# Reading a helical minibinder interface on nucleoside 2-deoxyribosyltransferase

The target is nucleoside 2-deoxyribosyltransferase: MAKPKRIYLAGPEVFFPASEHQLIVAEKKRLLREHGFEGVDPLDTKLTFSDGQPKPDRGHRIYKANRELMDSCDAIIANLTPFRGISGDPGTVYEVGYMIGQGKPAFGFTLDSRHYRERAGATDLDNMSHTIEDFELSDNLMLEGGICESGGQLFLAEQPGEHPFFSAALFDRCVQALTYALSR

The starting minibinder, 92 residues long: KIRFSDLLNNPDDETLEELVEELMENGDDDDYFREFFSEFSDISFDQIFRLYRRFVRHLPSFGLSEEDEDRAKKSFARILIEFREGRDDRRR

Modelled complex:
């Protein structure tokens, strides 16, 4: 029996309260199972830390565990909704780049349909005359360009939902596009 | 006794308090979950998440310890997940 394709689940959901993350991950995995895929969440790996382990070392151990999960996956679906900033979560953006660099398809979604310029232009940081890129893209050109060149797609919200940082409908659109891409 | 349909119809504070009591008493009981699911209706994830948020918002008024609040949140999340997955009719 063939093993299901494994799909790495990236996004700021790992920062949500545990029971909330549990609800969201269960829905992501349910939608993937309907298409014969296995969802892989970063928190599926259980790590333990001693009280004496320095915090930077704990962070490096988490990185290594996530890298191993990504290496075991065939594709990525990333929640690129801006979180604590004007762009997708930096850890999530890194994971997208890592998977694309391995030749794997990347799909994403964002609940913020504004162009990057609009979000960046709303900050006072540009009073130093720094250039703001304006390519009518949802986020930095490296992210969206990389996703498209990987054979994937970035989906934008058309309407607000109950959660400001997650949409099951958008995630399902990613799953459908992934299914089509892998069936070719 | 709380039914899942009572939660869908904008439950009042008294209903939510009763739910918390039932979850603290029965949250690890398979028969409780089976009976709770007997009223299954088709709902979206957004509706499930709205119920979750109402429950979490009300929970502090019950005066539980931090550990008991965490346990109640996890139990309710488990109910909602099993309810959603159980209606796929792949239960064996």

Every structure and every binding call here is computed; none of it has been measured.

## The site

Two binder helices do the work. They sit on a target helix running from Ser19 to Glu34, with a target loop (Glu162, His163, Phe166) and Ala168 alongside.

On binder helix 3, Phe45 packs against target Leu23, Ile24, Glu27, Phe166 and Ala168. Phe49 covers target Glu20, Glu162 and His163, and Tyr52 reaches target Ser19, Glu20 and Leu23. Asp46, Arg50 and Arg53 all lie near target Glu162.

On binder helix 4, Ala77, Leu80 and Ile81 line the greasy strip around target Leu23 and Ala26. Further along, Arg84, Glu85 and Asp88 form salt bridges with target Glu27, Arg33 and Arg30. This design is the first baseline.

## The middle of helix 3, and its partner on helix 4

The first mutant is Tyr52Ala + Arg53Lys, two neighbours on helix 3. The pair is predicted to be strongly deleterious, so the baseline stands. In the baseline, Tyr52 hydrogen-bonds to target Ser19 and packs on Leu23, while Arg53 pairs with target Glu162. The mutant's placement on the target is too uncertain to read new contacts. A likely factor is the loss of the large aromatic ring at 52, since Lys53 at least keeps its positive charge.

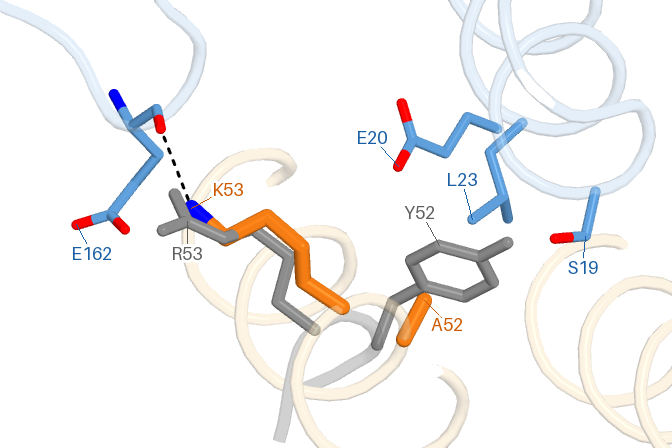
Close-up of Tyr52Ala + Arg53Lys, old side chains gray and new ones orange, with target Ser19, Glu20, Leu23 and Glu162 in blue. These views use one predicted model apiece and draw its polar contacts as dashes; the discussion ignores those that don't recur across predictions.

Next comes Phe49Trp + Arg84Ile, one substitution on each helix. Predicted binding is stronger, and this mutant becomes the baseline. Trp49 touches the same target residues as Phe49 did: Glu20, Glu162 and His163. Ile84 gives up the salt bridge with target Glu27 and packs on Ala26 and Arg30 instead, while binder Arg87 picks up the Glu27 salt bridge. Tyr52 loses its hydrogen bonds to the target. One plausible reason for the gain is that Ile84 removes a positive charge sitting close to target Arg30, though the two substitutions are not separated.

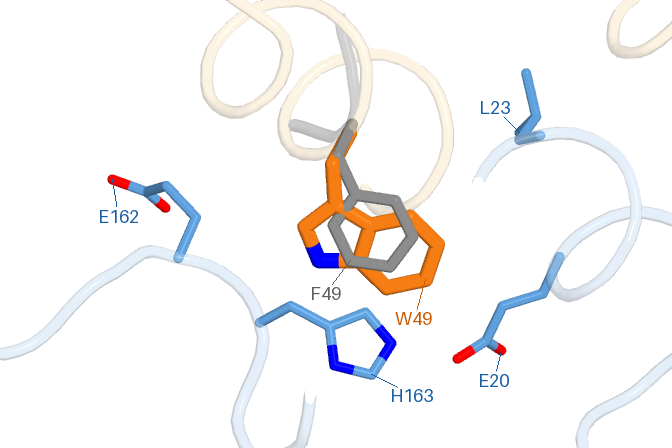
Close-up of Phe49Trp with target Glu20, Leu23, Glu162 and His163.

On that baseline, the next mutant is Tyr52Gln + Lys74Tyr + Leu80Gln + Asp89Glu. It is expected to hurt badly, and it is dropped. Gln52 still packs on target Leu23 and even gains a hydrogen bond to Ser19. Tyr74 now packs on target Gln22, and residue 89 stays clear of the target. Against that, Gln80 only grazes target Leu23, where Leu80 had packed firmly, and Arg87 loses its salt bridge with Glu27. A polar side chain facing a leucine probably contributes, but four changes came together.

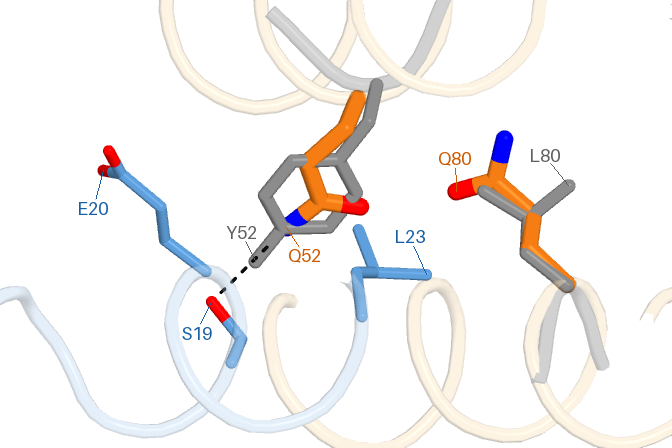
Close-up of Tyr52Gln and Leu80Gln with target Ser19, Glu20 and Leu23.

## The Glu162 loop and the Ser19 corner

Asp46Ala + Glu69Lys + Ala77Thr touches both helices. The calculation calls it neutral, and the baseline is unchanged. Thr77 adds a hydrogen bond to target Ser19 and packing on Leu23, and Trp49 now reaches target Leu23 and Ile24. In exchange, Arg53 loses both its salt bridge and its hydrogen bond with target Glu162. Residue 69 has no steady target contact in either version. Gains and losses may simply offset each other.

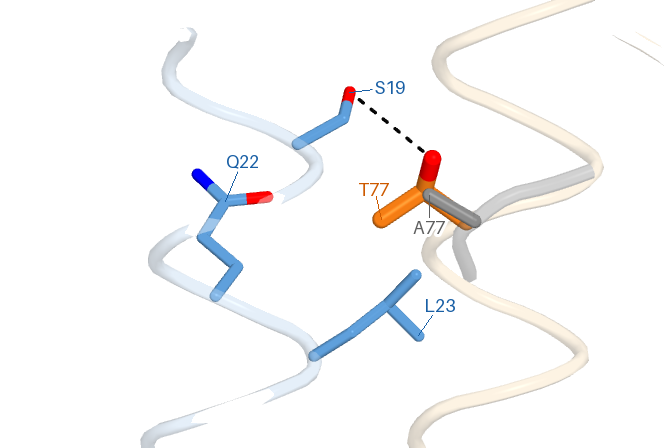
Close-up of Ala77Thr with target Ser19, Gln22 and Leu23.

Tyr52Pro + Glu85Lys is the next mutant. It is strongly disfavored by the calculation and goes no further. Tyr52 had been packing on target Leu23, and Glu85 had been lightly touching target Arg33. No reliable placement comes out for the mutant. Proline inside a helix tends to break or bend it, which is the likeliest problem, although Lys85 also puts a positive charge near Arg33.

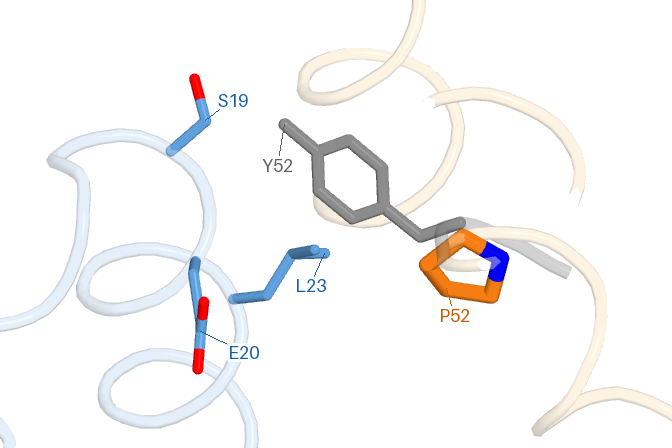
Tyr52Pro laid onto the earlier design's pose, with target Ser19, Glu20 and Leu23.

Phe45Met + Asp46Glu + Glu85Leu follows. The modelled interaction gets much weaker, so the baseline holds. Phe45 had been filling the space between target Leu23, Ile24, Glu27, Phe166 and Ala168, and Asp46 had been lying against Glu162. Here too the mutant's position is uncertain, so there are no new contacts to compare. Losing the aromatic ring at 45 is a reasonable suspect, but the other two substitutions cannot be cleared.

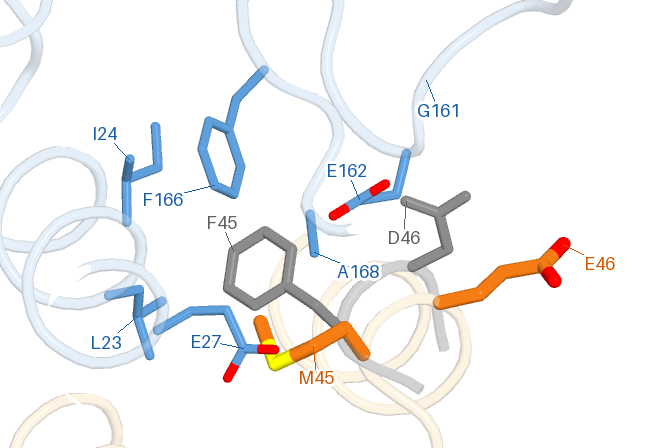
Close-up of Phe45Met and Asp46Glu with target Leu23, Ile24, Glu27, Gly161, Glu162, Phe166 and Ala168.

Asp46Ala returns, this time as Asp46Ala + Leu51Ala + Lys73Ile. This one is predicted to be beneficial, and it replaces the baseline. Ala46 still packs on target Glu162. Phe45 also reaches Glu162, and Trp49 spreads onto target Leu23 and Ile24, while Arg53 again lets go of Glu162. Residue 51 makes no steady target contact and residue 73 only brushes Ser19. Removing a negative charge beside Glu162 may help, yet much the same contact shift came with a neutral result earlier, so the contacts do not fully explain the gain.

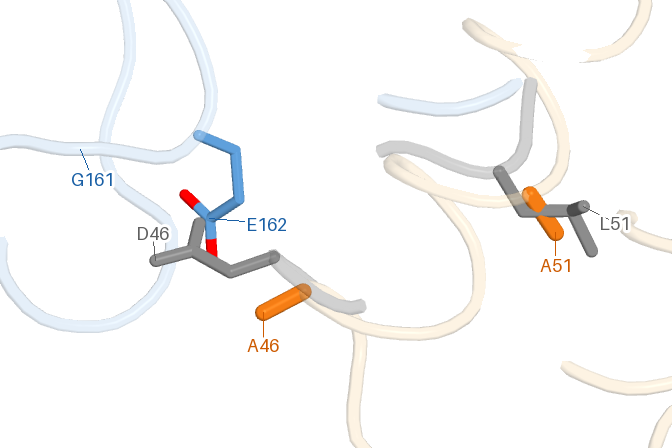
Close-up of Asp46Ala and Leu51Ala with target Gly161 and Glu162.

## The far end of helix 4

Glu85Asp + Asp89Tyr + Arg90Tyr changes the end of helix 4. Predicted binding is about the same, and the baseline stays. Asp85 forms a salt bridge with target Arg33 and a hydrogen bond to it through its own backbone, where Glu85 had only a light touch. The two new tyrosines find nothing steady on the target. The extra contacts at Arg33 bring no visible benefit, perhaps because this is the edge of the interface.

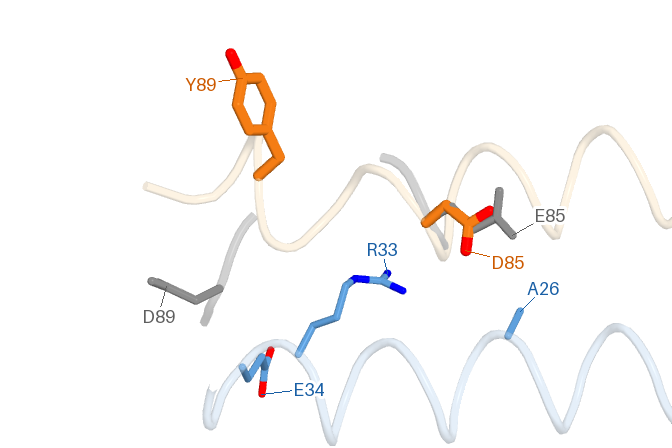
Close-up of Glu85Asp and Asp89Tyr with target Ala26, Arg33 and Glu34.

Ile84Phe + Arg90Asp is next. It is expected to hurt, and the baseline is kept. Phe84 packs on target Ala26 and Arg30 as Ile84 did, and adds Glu27. Ala77 gains packing on Ser19, but Trp49 loses Ile24. Residue 90 remains free of the target. The contact list alone does not predict a loss; the larger ring may fit less comfortably than isoleucine.

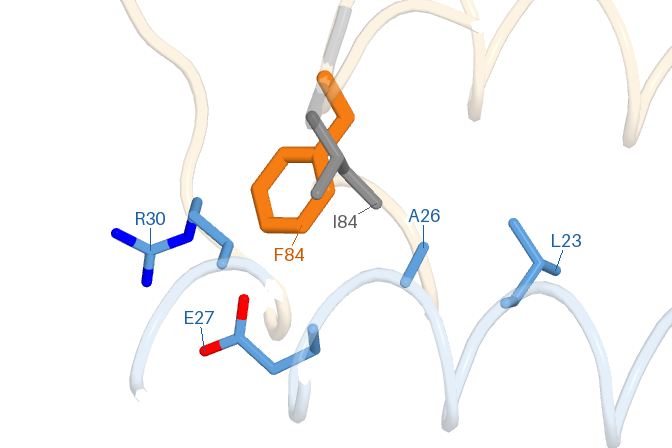
Close-up of Ile84Phe with target Leu23, Ala26, Glu27 and Arg30.

## The helix 4 face over Leu23 and Ala26

Gln47Ile + Ala77Thr + Ile81Val + Arg91Lys comes next. The calculation favors it, and it becomes the new baseline. Thr77 packs on target Ser19 and Gln22, where Ala77 made only slight contact. Val81 keeps all of Ile81's packing on target Gln22, Leu23 and Ala26, and Tyr52 regains its hydrogen bond to Ser19. Ile47 has no steady target contact, and Lys91 barely meets Glu34. Thr77's extra size may help at this corner, but its share of the gain is not isolated.

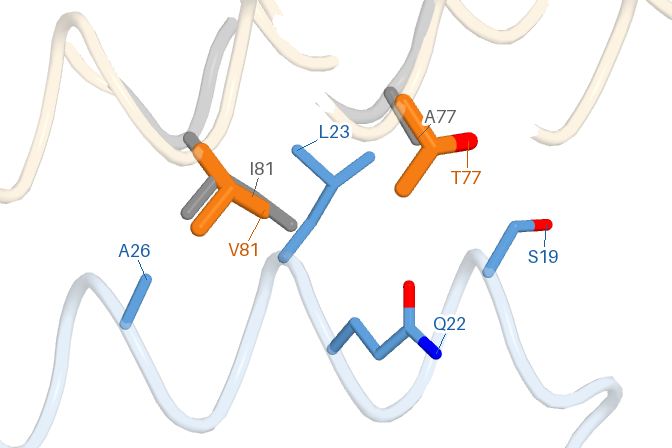
Close-up of Ile81Val and Ala77Thr with target Ser19, Gln22, Leu23 and Ala26.

Ile84Tyr + Glu85Leu now alters two neighbours. Predicted binding is far weaker, and the baseline remains. Tyr84 loses target Ala26 and only skims Arg30. Leu85 gains packing on Leu23 and Ala26, plus a backbone hydrogen bond to Arg33, and Thr77 also reaches Leu23. Those gains evidently do not compensate in the model; Tyr84's bulk and polar hydroxyl may suit the spot poorly.

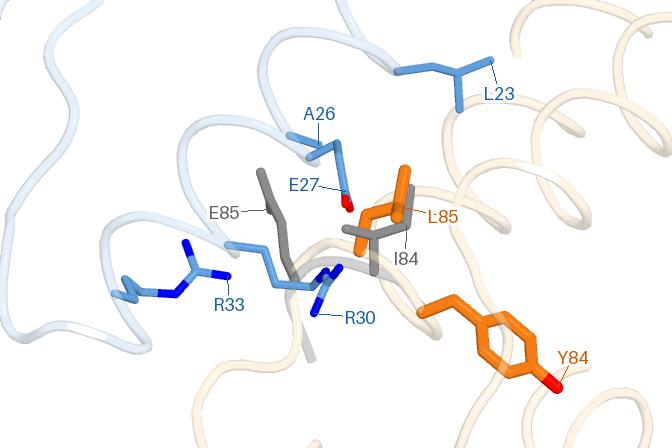
Close-up of Glu85Leu and Ile84Tyr with target Leu23, Ala26, Glu27, Arg30 and Arg33.

Tyr52Asn + Arg53Lys + Ile84Leu spans both helices. It is predicted to be deleterious and is set aside. Asn52 keeps target Leu23 but loses Ser19 and Glu20. Lys53 preserves the salt bridge that Arg53 now makes with target Glu20. Leu84 still packs on Ala26, but no longer on Arg30. The smaller, non-aromatic side chain at 52 probably costs contact, with Leu84 as a possible second cause.

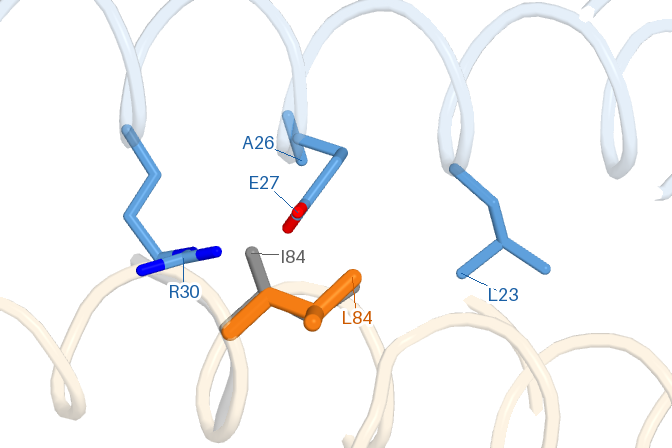
Close-up of Ile84Leu with target Leu23, Ala26, Glu27 and Arg30.

## Both helices again

The next mutant is Ala46Ser + Tyr52Trp + Glu85Met. The modelled interaction becomes much weaker, and the baseline is untouched. Tyr52 had been hydrogen-bonding to target Ser19 and packing on Ser19, Glu20 and Leu23; the mutant has no dependable placement to set against that. Trp52 is still aromatic, but it is larger and lacks tyrosine's hydroxyl, which may matter here.

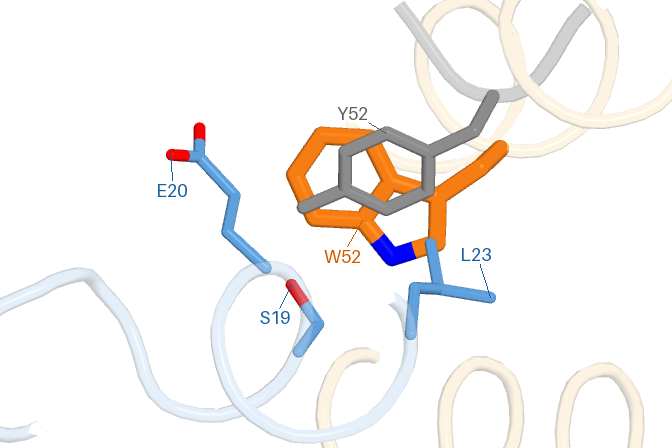
Tyr52Trp laid onto the earlier design's pose, with target Ser19, Glu20 and Leu23.

Ile84Lys + Arg87Ala follows on helix 4. It is expected to hurt severely, so nothing is carried forward. Lys84 loses the packing on target Ala26 and Arg30 and leaves its positive charge close to Arg30. Arg87 has no steady target contact in this baseline, so charge repulsion at 84 is the more likely reason.

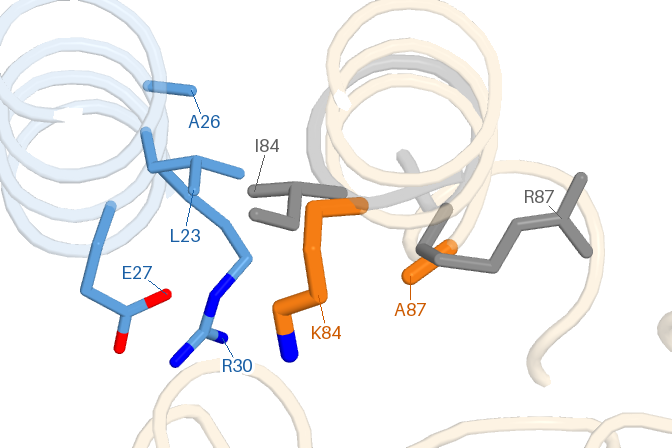
Close-up of Ile84Lys and Arg87Ala with target Leu23, Ala26, Glu27 and Arg30.

Phe45Ile + Ile48Val + Ile73Val + Lys91Pro is strongly disfavored by the calculation, and the baseline survives. Phe45 had packed on six target residues; Ile45 keeps only Glu27. Trp49 loses its hydrogen bond to the backbone of Glu162, and Val81 loses Leu23. Arg53's new hydrogen bond to that same backbone does not rescue the mutant. Ile45's smaller, non-aromatic side chain is the likeliest cause.

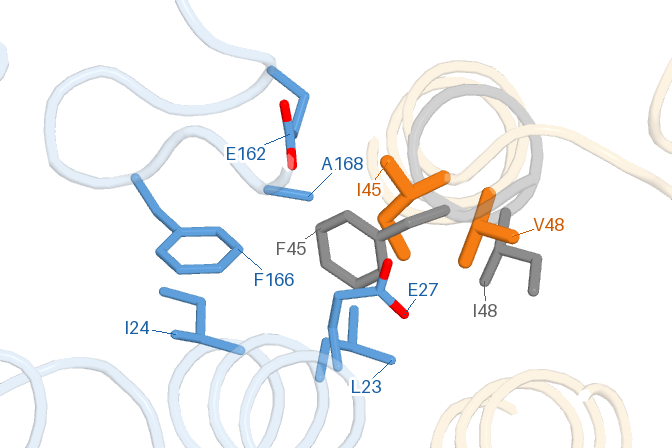
Close-up of Phe45Ile and Ile48Val with target Leu23, Ile24, Glu27, Glu162, Phe166 and Ala168.

The best design overall is therefore the Gln47Ile + Ala77Thr + Ile81Val + Arg91Lys baseline, predicted to bind far more strongly than the start: KIRFSDLLNNPDDETLEELVEELMENGDDDDYFREFFSEFSDISFAIIWRAYRRFVRHLPSFGLSEEDEDRAIKSFTRILVEFIEGRDDRKR

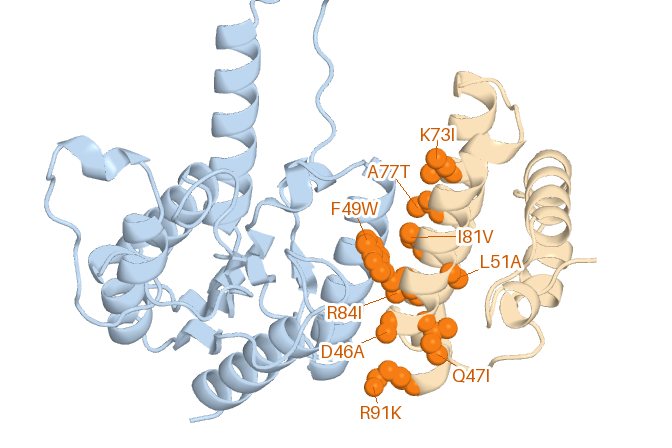
The whole final complex, target pale blue and binder pale orange, with the side chains that differ from the start shown as orange spheres.

## What this target wants from a binder

The predictions favor a mostly greasy, aromatic-rich surface over target Leu23 and Ala26, with polar contacts at its rim. Most substitutions were tested in company, so these are leanings, not isolated effects.

On helix 3, keep Phe at 45: mutants with Met or Ile there both fall far behind. Keep Tyr at 52, where Ala, Gln, Pro, Asn and Trp all appear in losing mutants. Trp at 49 spans target Glu20, Leu23, Ile24 and the Glu162 loop. At 46, small and uncharged Ala is the safest choice beside Glu162. A basic residue at 53 can pair with target Glu20.

On helix 4, position 84 favors Ile over Arg, Phe, Tyr, Leu or Lys in the combinations tried. Leu80 should stay greasy against Leu23, Val or Ile both cover the same ground at 81, and Thr suits 77 near Ser19. At 85, an acid facing target Arg33 is tolerated, while Lys, Leu and Met occur only in losing mutants.

Above all, avoid positive charge at 84 near Arg30, proline within the contacting helices, and trading the aromatics at 45 and 52 for smaller side chains.